Designing a nanobody against a DUF4440 domain-containing protein

One glutamate stands out on this target, a DUF4440 domain-containing protein. It sits on a strand, beside a hydrophobic hollow, and pairs with arginines from separate loops of the starting nanobody. All structures and outcomes here come from a structural model, so they are plausible predictions that no experiment has checked.

Target: MDQSLVDRMWEYLNAGLAMDVEALDALYDPEFENVRFDGAGQVVTLVKEQFMARFRAVRAQGQRVGETLDDVSFLTTSEYGGQGTIVMRRAEEGVPVLYTFVWRREQGRWTTLVREFTFEQDLSGLLAMVRAAG

Starting nanobody: QVQLVESGGGLVQAGGSLRLSCAASGRTISIDRLGWFRQAPGKERDIVAAIRVGNGNTYYADSVKGRFTISRDNAKNTVYLQMNSLKPEDTAVYYCNARLYGVGPNFNVDSWGQGTQVTVSS

Folding the sequences together gives this model.
């Protein structure tokens, strides 16, 4: 387990809890994508603009994303070339969500979140919401 | 923004029944999950039951399985908790909760009602 990547992940997650939209904007690659998928083979791809729009809207409404990180666990890290991968598990009501984050390393630092791949049990509700917004 | 208003609490004798209601308003299309939590004096707030809006899947805490039923009226944006065979240990303030769709790993936004008291006398 690469502790420097784990530490970077905690900085990222805490920036989210703090609603530090400027820090989040700086760490997401301009071409960042989050690919979400489920066991039925449903897939949705979200881009940086959608993430940032959501963060800004939540902050503008005086709300927060998340309340705690107590259910977070890191399962593994892997590094190849200038990229590091970390797998994270969250659970709510016993239902796990698995996240894979890909970070770019520059000059000894994990600077930029490039991709997120997220497995959820059922994407039907998210797909309906995304389609209603489109 | 989602606003939640609970109703239906009260005093009931053990073995009795109550039906709680929670009316949701605002940007209700963004709701992923509706649920009921409860908090007894001096205790942590605990989940009681939840229903996923997209597929209707339900969850129940072990302590209420077989006695409580969560249901949803799509036309009214209302969630219900039917509580049967009530016991004194069910006494608590019951809160409606809406979890909103988010993006990213820590991006659940929760809305809470103000709570409704349920008191079960022996």
């Amino acid at each position: 387990m690469d502790q420097s990547l784990v530490d970077r992940m905690w900085e990222y997650l805490n920036a989210g809890l703090a609603m530090d939209v400027e820090a989040l904007d700086a760490l997401y690659d301009p071409e960042f994508e989050n690919v979400r998928f489920d066991g039925a083979g449903q897939v949705v791809t979200l881009v940086k603009e959608q993430f940032m729009a959501r963060f800004r809207a939540v902050r503008a409404q005086g709300q927060r994303v998340g309340e705690t990180l107590d259910d977070v666990s890191f399962l593994t890290t892997s590094e190849y070339g200038g990229q590091g991968t970390i797998v994270m598990r969250r659970a709510e009501e016993g239902v796990p969500v698995l996240y894979t984050f890909v970070w770019r390393r520059e000059q000894g630092r994990w600077t930029t979140l490039v991709r997120e791949f997220t497995f959820e049990q059922d994407l039907s509700g998210l797909l309906a919401m995304v389609r209603a917004a489109g | 923004q989602v606003q939640l208003v609970e109703s239906g609490g009260g005093l009931v004798q053990a073995g009795g029944s109550l039906r709680l209601s929670c009316a949701a308003s605002g940007r209700t299309i963004s709701i992923d999950r509706l649920g009921w939590f409860r908090q007894a004096p001096g205790k942590e707030r605990d989940i009681v039951a939840a229903i996923r809006v997209g597929n209707g899947n339900t969850y129940y805490a072990d302590s209420v399985k077989g006695r409580f039923t969560i249901s949803r009226d799509n036309a009214k944006n209302t969630v219900y908790l039917q509580m049967n065979s009530l016991k004194p240990e069910d006494t608590a303030v019951y809160y409606c909760n809406a979890r909103l769709y988010g993006v990213g790993p820590n991006f659940n936004v929760d809305s809470w009602g103000q709570g409704t008291q349920v008191t079960v006398s022996s």

Numbering runs sequentially along each chain, not by an antibody scheme. The glutamate is the target's Glu92, and the hollow is lined by its Tyr12, Leu13, Gly16, Phe55 and Val65. The nanobody reaches into it with CDR3, the third of its binding loops. Every substitution is in the nanobody, and each trial is made from, and compared with, the best design so far, called the working design.

Trial 1. What follows from changing Asp32 to Tyr in CDR1 and Gly54 to Ser in CDR2?

Prediction: The variant scores far above the start and becomes the working design. Neither old residue has a steady contact. Tyr32 packs against the target's Glu92 and hydrogen-bonds to it, while Ser54 hydrogen-bonds to the target's Asp122. The binder's Arg52 also gains salt bridges to Glu92 and Glu93. Hydroxyl donors, and one less negative charge, probably suit this acidic surface.

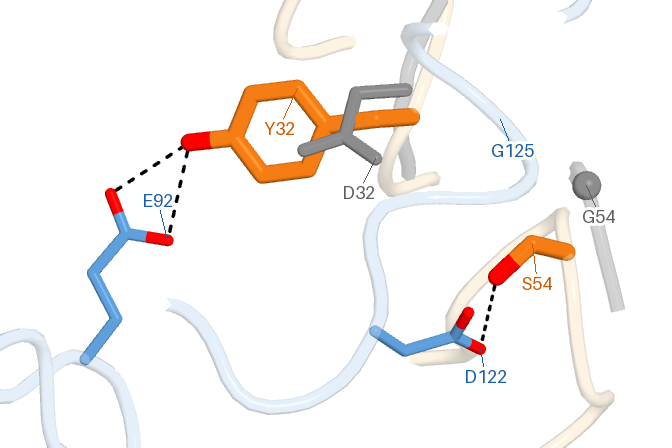
Asp32 to Tyr and Gly54 to Ser near target Glu92 and Asp122, with old side chains gray, new ones orange and target residues blue. These views use one predicted model apiece and draw its polar contacts as dashes; the discussion ignores those that don't recur across predictions.

Trial 2. How do Tyr32 to His in CDR1 and Val109 to Trp in CDR3 fare?

Prediction: They score far below the working design, and the model cannot place the binder reliably. Histidine may be too short to reproduce the tyrosine's bond to target Glu92. Tryptophan may crowd the spot where valine rests on target Val58 and Gln63.

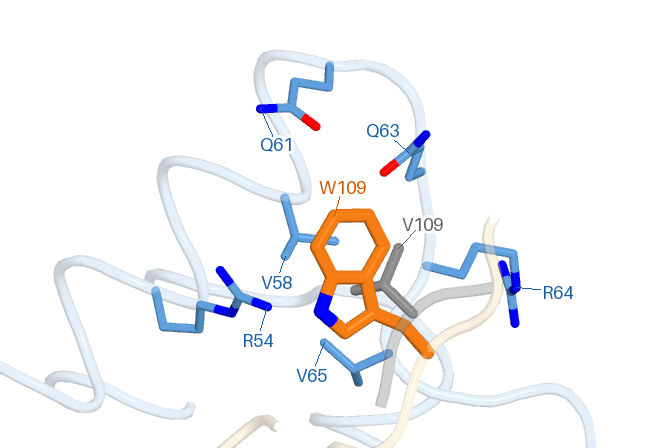
Val109 to Trp near target Val58, Gln61 and Gln63.

Trial 3. What about Asn55 to Pro in CDR2, with Arg99 to Trp, Leu100 to Asn and Pro105 to Tyr in CDR3?

Prediction: The result is far below the working design, with no dependable binding position. Asn55 and Leu100 only graze the target, but Arg99 forms a salt bridge to its Glu92, and Pro105 nestles against its Tyr12, Leu13, Met88, Tyr99 and Phe101. Losing that charge or that compact, rigid ring is the likelier cause.

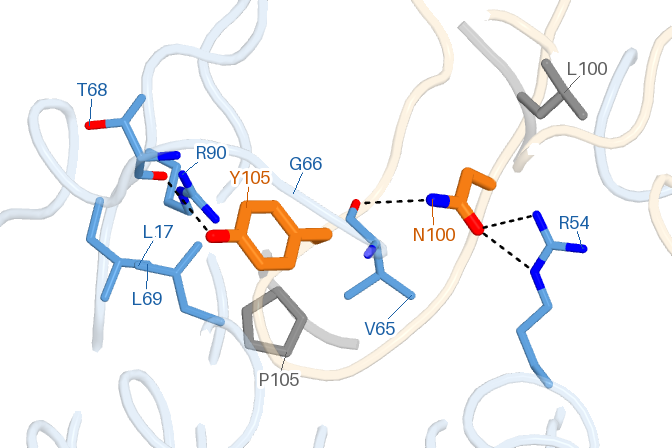
Pro105 to Tyr and Leu100 to Asn, with target Leu17, Arg54, Val65 and Arg90.

Trial 4. Where do Tyr101 to Ile and Asn108 to Phe, both in CDR3, leave the design?

Prediction: It scores far below the working design, and its placement is uncertain. Tyr101 lies against the target helix bearing Gly125, Leu126 and Met129 and hydrogen-bonds to the Leu126 backbone. Asn108 hydrogen-bonds to target Glu92. Neither new side chain can form such bonds, which may contribute.

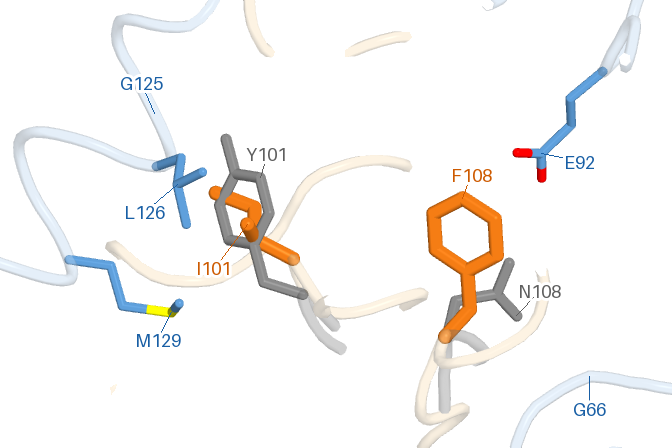
Tyr101 to Ile and Asn108 to Phe, with target Glu92, Leu126 and Met129.

Trial 5. What comes of Arg99 to Ile, Val103 to Trp and Asn108 to Leu in CDR3?

Prediction: This set scores far below the working design and yields no trustworthy complex. It removes the Arg99 salt bridge and the Asn108 hydrogen bond to target Glu92. It also puts a large ring where valine fits against target Phe51, Arg54 and Phe55, possibly overfilling that space.

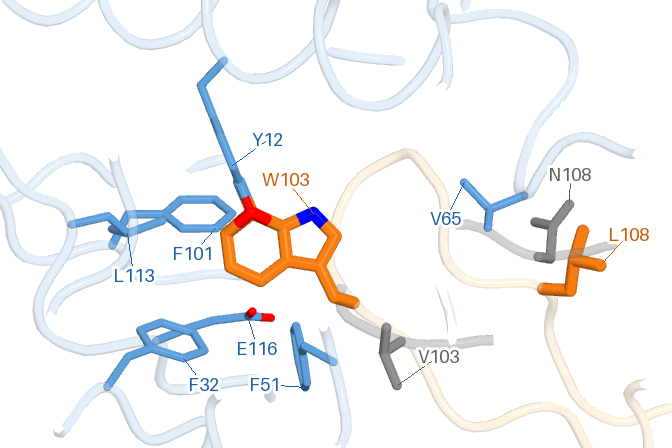
Val103 to Trp and Asn108 to Leu, with target Tyr12, Phe51 and Val65.

Trial 6. How does CDR3 respond to Leu100 to Arg, Tyr101 to Leu, Pro105 to Ile and Phe107 to Leu?

Prediction: The variant falls far below the working design, without a settled pose. Leu100 has little contact to lose, but Phe107 covers target Tyr12, Gly16, Phe55 and Val65. Its ring goes along with those of Tyr101 and Pro105, suggesting that greasy side chains alone cannot replace their shapes.

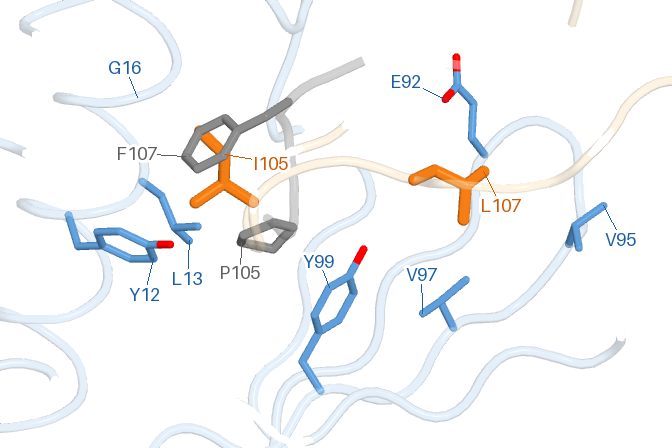
Pro105 to Ile and Phe107 to Leu, with target Tyr12, Leu13 and Tyr99.

Trial 7. What happens with Ile29 to Trp in CDR1, Asn55 to Arg in CDR2, and Arg99 to Lys and Phe107 to Trp in CDR3?

Prediction: These score far below the working design, leaving the binding position unresolved. Lysine keeps the charge that pairs with target Glu92, though not arginine's geometry. The tryptophans may be too large where Ile29 meets target Met129 and Phe107 fills the hollow.

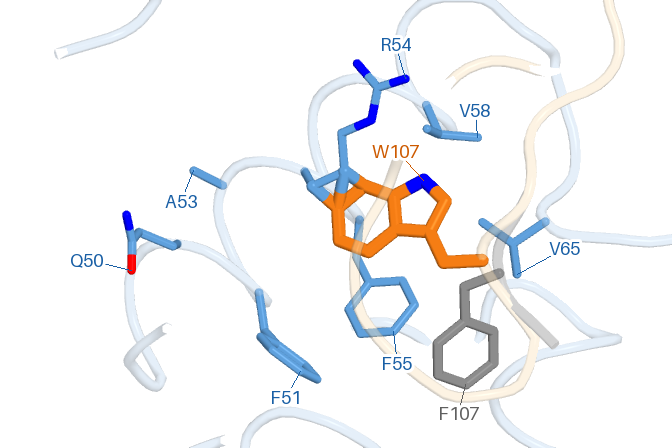
Phe107 to Trp near target Phe51, Phe55 and Val65.

Trial 8. What is the effect of Gly104 to Tyr, Asn106 to Tyr, Phe107 to Tyr and Asn108 to Gly in CDR3?

Prediction: The variant scores above the working design and replaces it. Tyr104 packs against target Arg36, Leu46, Phe51 and Leu126, where glycine hardly reaches anything. Tyr106 gives up the asparagine's backbone bond to target Gly66 and takes over Gly16, Phe55 and Val65 from Phe107. Tyr107 turns toward target Arg90 and Glu92 and hydrogen-bonds to Asp71. Gly108 loses the asparagine's bonds, but its flexibility may permit this rearrangement. The gain belongs to the set as a whole.

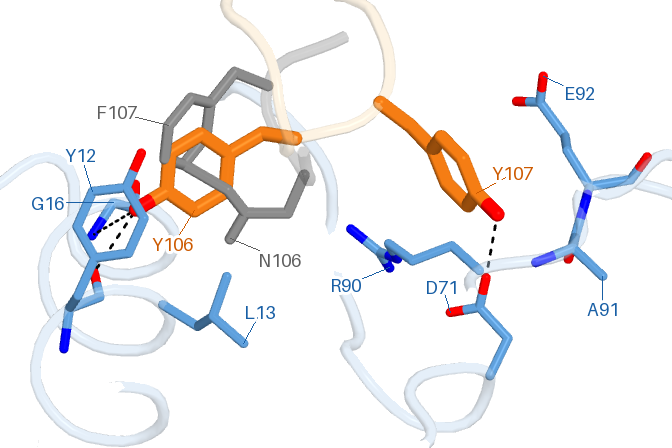
Asn106 to Tyr and Phe107 to Tyr, with target Leu13, Gly16, Asp71 and Glu92.

Trial 9. How do Thr28 to Ile in CDR1, and Tyr106 to Phe and Tyr107 to Leu in CDR3, compare?

Prediction: They score above the working design, and all are carried forward. Phe106 loses the tyrosine's hydrogen bonds to the target backbone but adds packing against target Tyr12 and Leu17, so a nonpolar ring may suit the hollow better. Leu107 still rests on target Arg90 and Glu92, without the tyrosine's hydrogen bonds. Position 28 has no steady contact either way, so contacts cannot explain any part it plays.

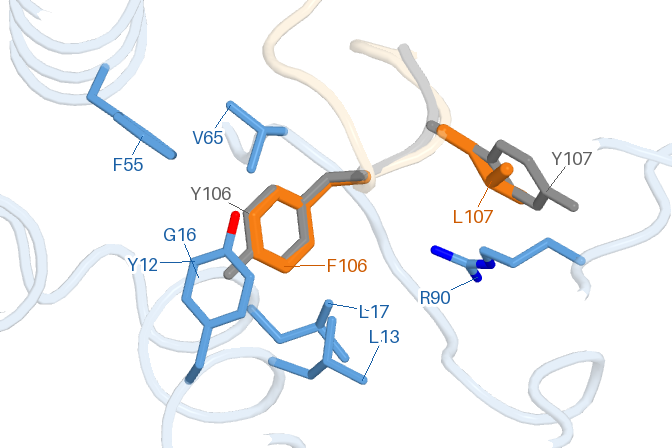
Tyr106 to Phe and Tyr107 to Leu, with target Tyr12, Leu17, Phe55 and Arg90.

Trial 10. What results from Gly102 to Asp, Val103 to Glu and Val109 to Thr in CDR3?

Prediction: The variant scores far below the working design, and no convincing pose emerges. Gly102 only brushes target Arg54, which might seem to invite an acid. But Val103 also touches target Phe51, Phe55 and Val65, where burying a charge is probably costly. Threonine also adds polarity beside target Val58.

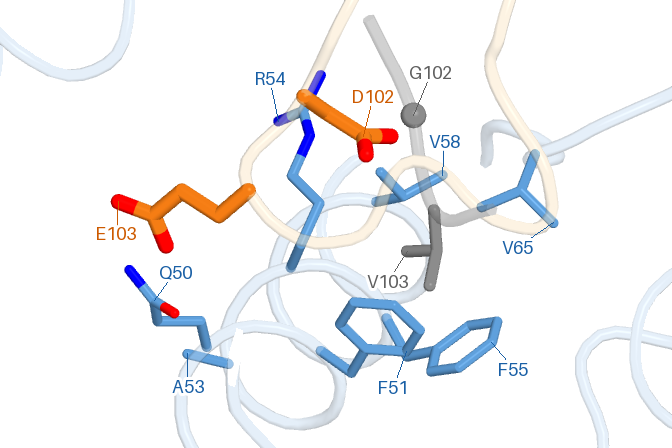
Val103 to Glu and Gly102 to Asp, overlaid on the earlier pose, near target Phe51, Arg54 and Phe55.

Trial 11. What if Tyr104 to Gly and Gly108 to Asn restore the starting residues at those CDR3 positions?

Prediction: The pair scores far below the working design. Gly104 makes a backbone hydrogen bond to target Arg36, but the ring's packing against Arg36, Leu46 and Leu126 is gone. At position 108, the backbone bond moves from target Val65 to Gly66, and the binder's Arg52 loses its hold on target Glu92. Despite some new contacts elsewhere, Tyr104, Gly108 or both appear important to this loop.

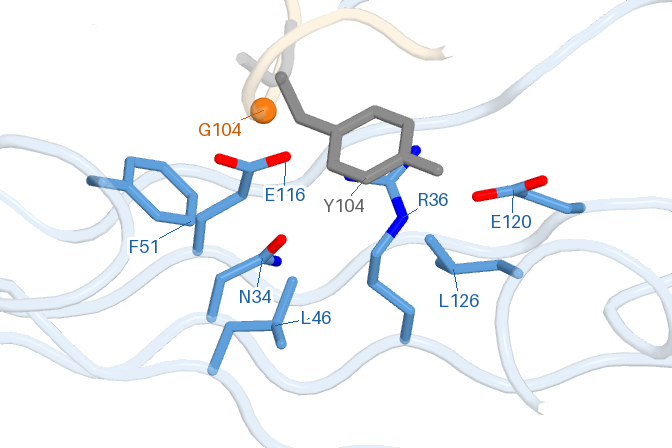
Tyr104 to Gly near target Arg36, Leu46 and Leu126.

Trial 12. How do Arg33 to Tyr in CDR1, and Gly102 to His and Val103 to Gly in CDR3, turn out?

Prediction: They land far below the working design, in a different pose. Arg33's salt bridge to target Glu93 disappears, and Tyr33 lies against target Gly125 and Met129 instead. His102 meets target Gln50, while Gly103 lacks the valine's hydrophobic packing. Removing anchors on separate loops may let the binder reorient.

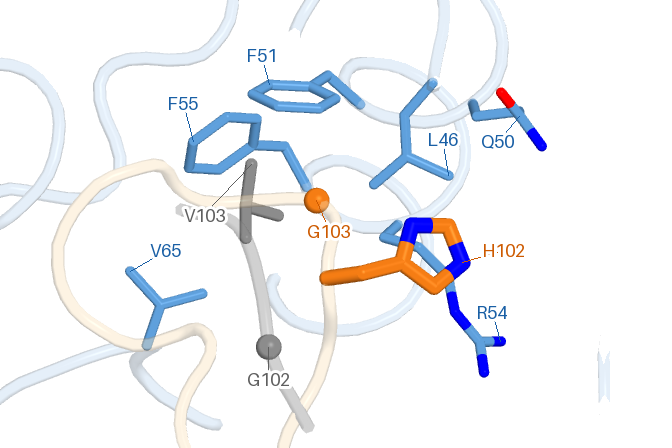
Val103 to Gly and Gly102 to His, with target Gln50, Phe51 and Arg54.

Trial 13. What about Arg33 to Tyr in CDR1, Asn55 to Tyr in CDR2, and Val103 to Trp and Val109 to Trp in CDR3?

Prediction: The design scores far below the working one and cannot be positioned with confidence. Arg33 and Asn55, partners of target Glu93 and Asp122, give way to rings. Both valines grow much larger against the target helix bearing Phe55 and Val58. Lost polar pairing and crowding are both plausible causes.

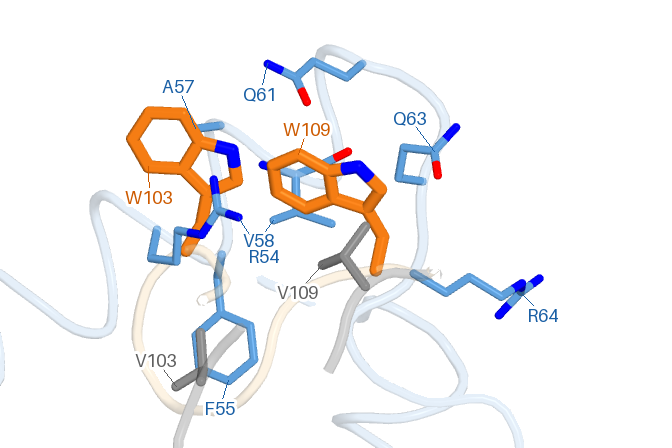
Val103 to Trp and Val109 to Trp, overlaid on the earlier pose, near target Phe55, Val58 and Gln63.

Trial 14. What do Tyr101 to Leu and Tyr104 to Phe do in CDR3?

Prediction: They score far below the working design, and the pose shifts. Leu101 leaves the target's Leu126 helix and makes only glancing contacts. Phe104 abandons target Arg36, Leu46 and Leu126 for the hollow that Phe106 occupies in the working design. Either tyrosine may help keep the loop in register.

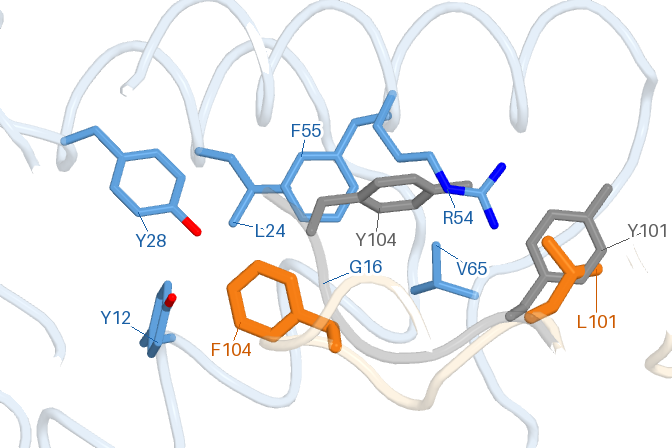
Tyr104 to Phe and Tyr101 to Leu, with the old binder overlaid on the new pose, and target Tyr12, Arg54 and Phe55.

Trial 15. Where do Ala50 to Tyr in CDR2 and Val109 to Glu in CDR3 place the variant?

Prediction: Its score is far below the working design's, with no reliable pose. Ala50 sits against target Glu93, perhaps leaving no room for a ring. Glutamate brings a charge where valine packs against target Val58 and Gln63.

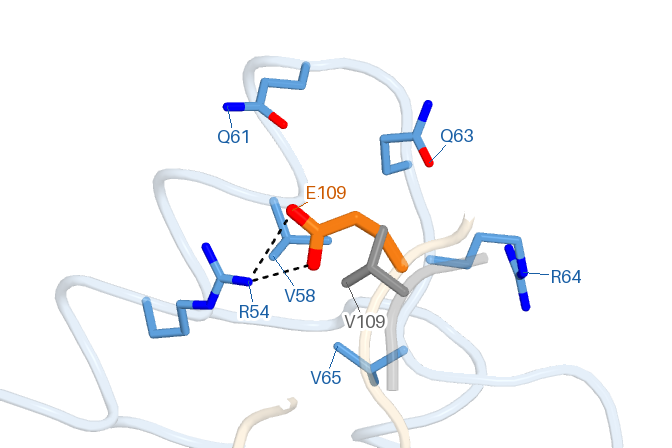
Val109 to Glu near target Val58, Gln63 and Arg64.

Trial 16. What follows from Ala50 to Leu in CDR2, with Tyr101 to Arg, Leu107 to Phe and Gly108 to Asn in CDR3?

Prediction: The variant scores far below the working design, and its placement stays in doubt. Larger side chains replace Ala50 and Leu107, which rest on target Glu93 and Glu92 respectively. Arginine may fit the target's Leu126 helix poorly, and Asn108 may disturb the glycine's backbone bond to target Val65.

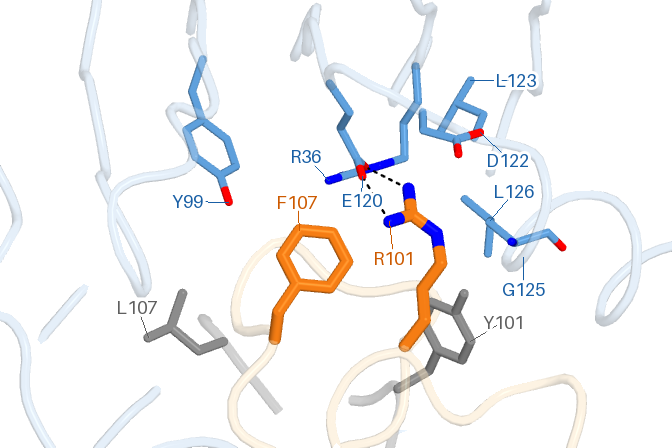
Tyr101 to Arg and Leu107 to Phe, with target Arg36, Asp122 and Leu126.

The best design overall is that of trial 9. It scores far above the start and has a confidently predicted interface. It carries Thr28 to Ile, Asp32 to Tyr, Gly54 to Ser, Gly104 to Tyr, Asn106 to Phe, Phe107 to Leu and Asn108 to Gly.

Final nanobody: QVQLVESGGGLVQAGGSLRLSCAASGRIISIYRLGWFRQAPGKERDIVAAIRVSNGNTYYADSVKGRFTISRDNAKNTVYLQMNSLKPEDTAVYYCNARLYGVYPFLGVDSWGQGTQVTVSS

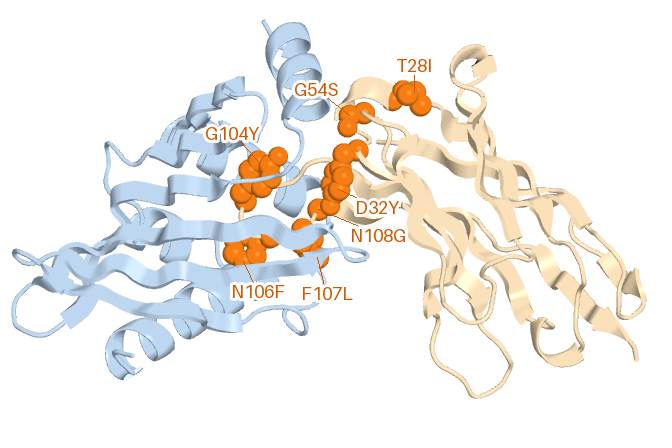
The final complex, with the target pale blue, the binder pale orange and the side chains that differ from the start as orange spheres.

What does this target want from a binder? Substitutions always come in groups here, so each position's role is an inference. The predictions favor a closely fitted CDR3: Phe106 in the hydrophobic hollow, Pro105 beside it, Tyr104 against target Arg36 and Leu46, and Tyr101 along the Leu126 helix. They favor small nonpolar side chains at binder positions 103 and 109, leucine at 107 and flexible glycine at 108.

For the target's Glu92, Glu93 and Asp122, the predictions favor positive charges and hydrogen-bond donors: the binder's Arg33, Arg52, Arg99, Tyr32, Ser54 and Asn55. They argue against bulk at binder position 50, tryptophan or acids in place of the CDR3 valines, and giving up Arg33, Arg99, Tyr101 or Pro105.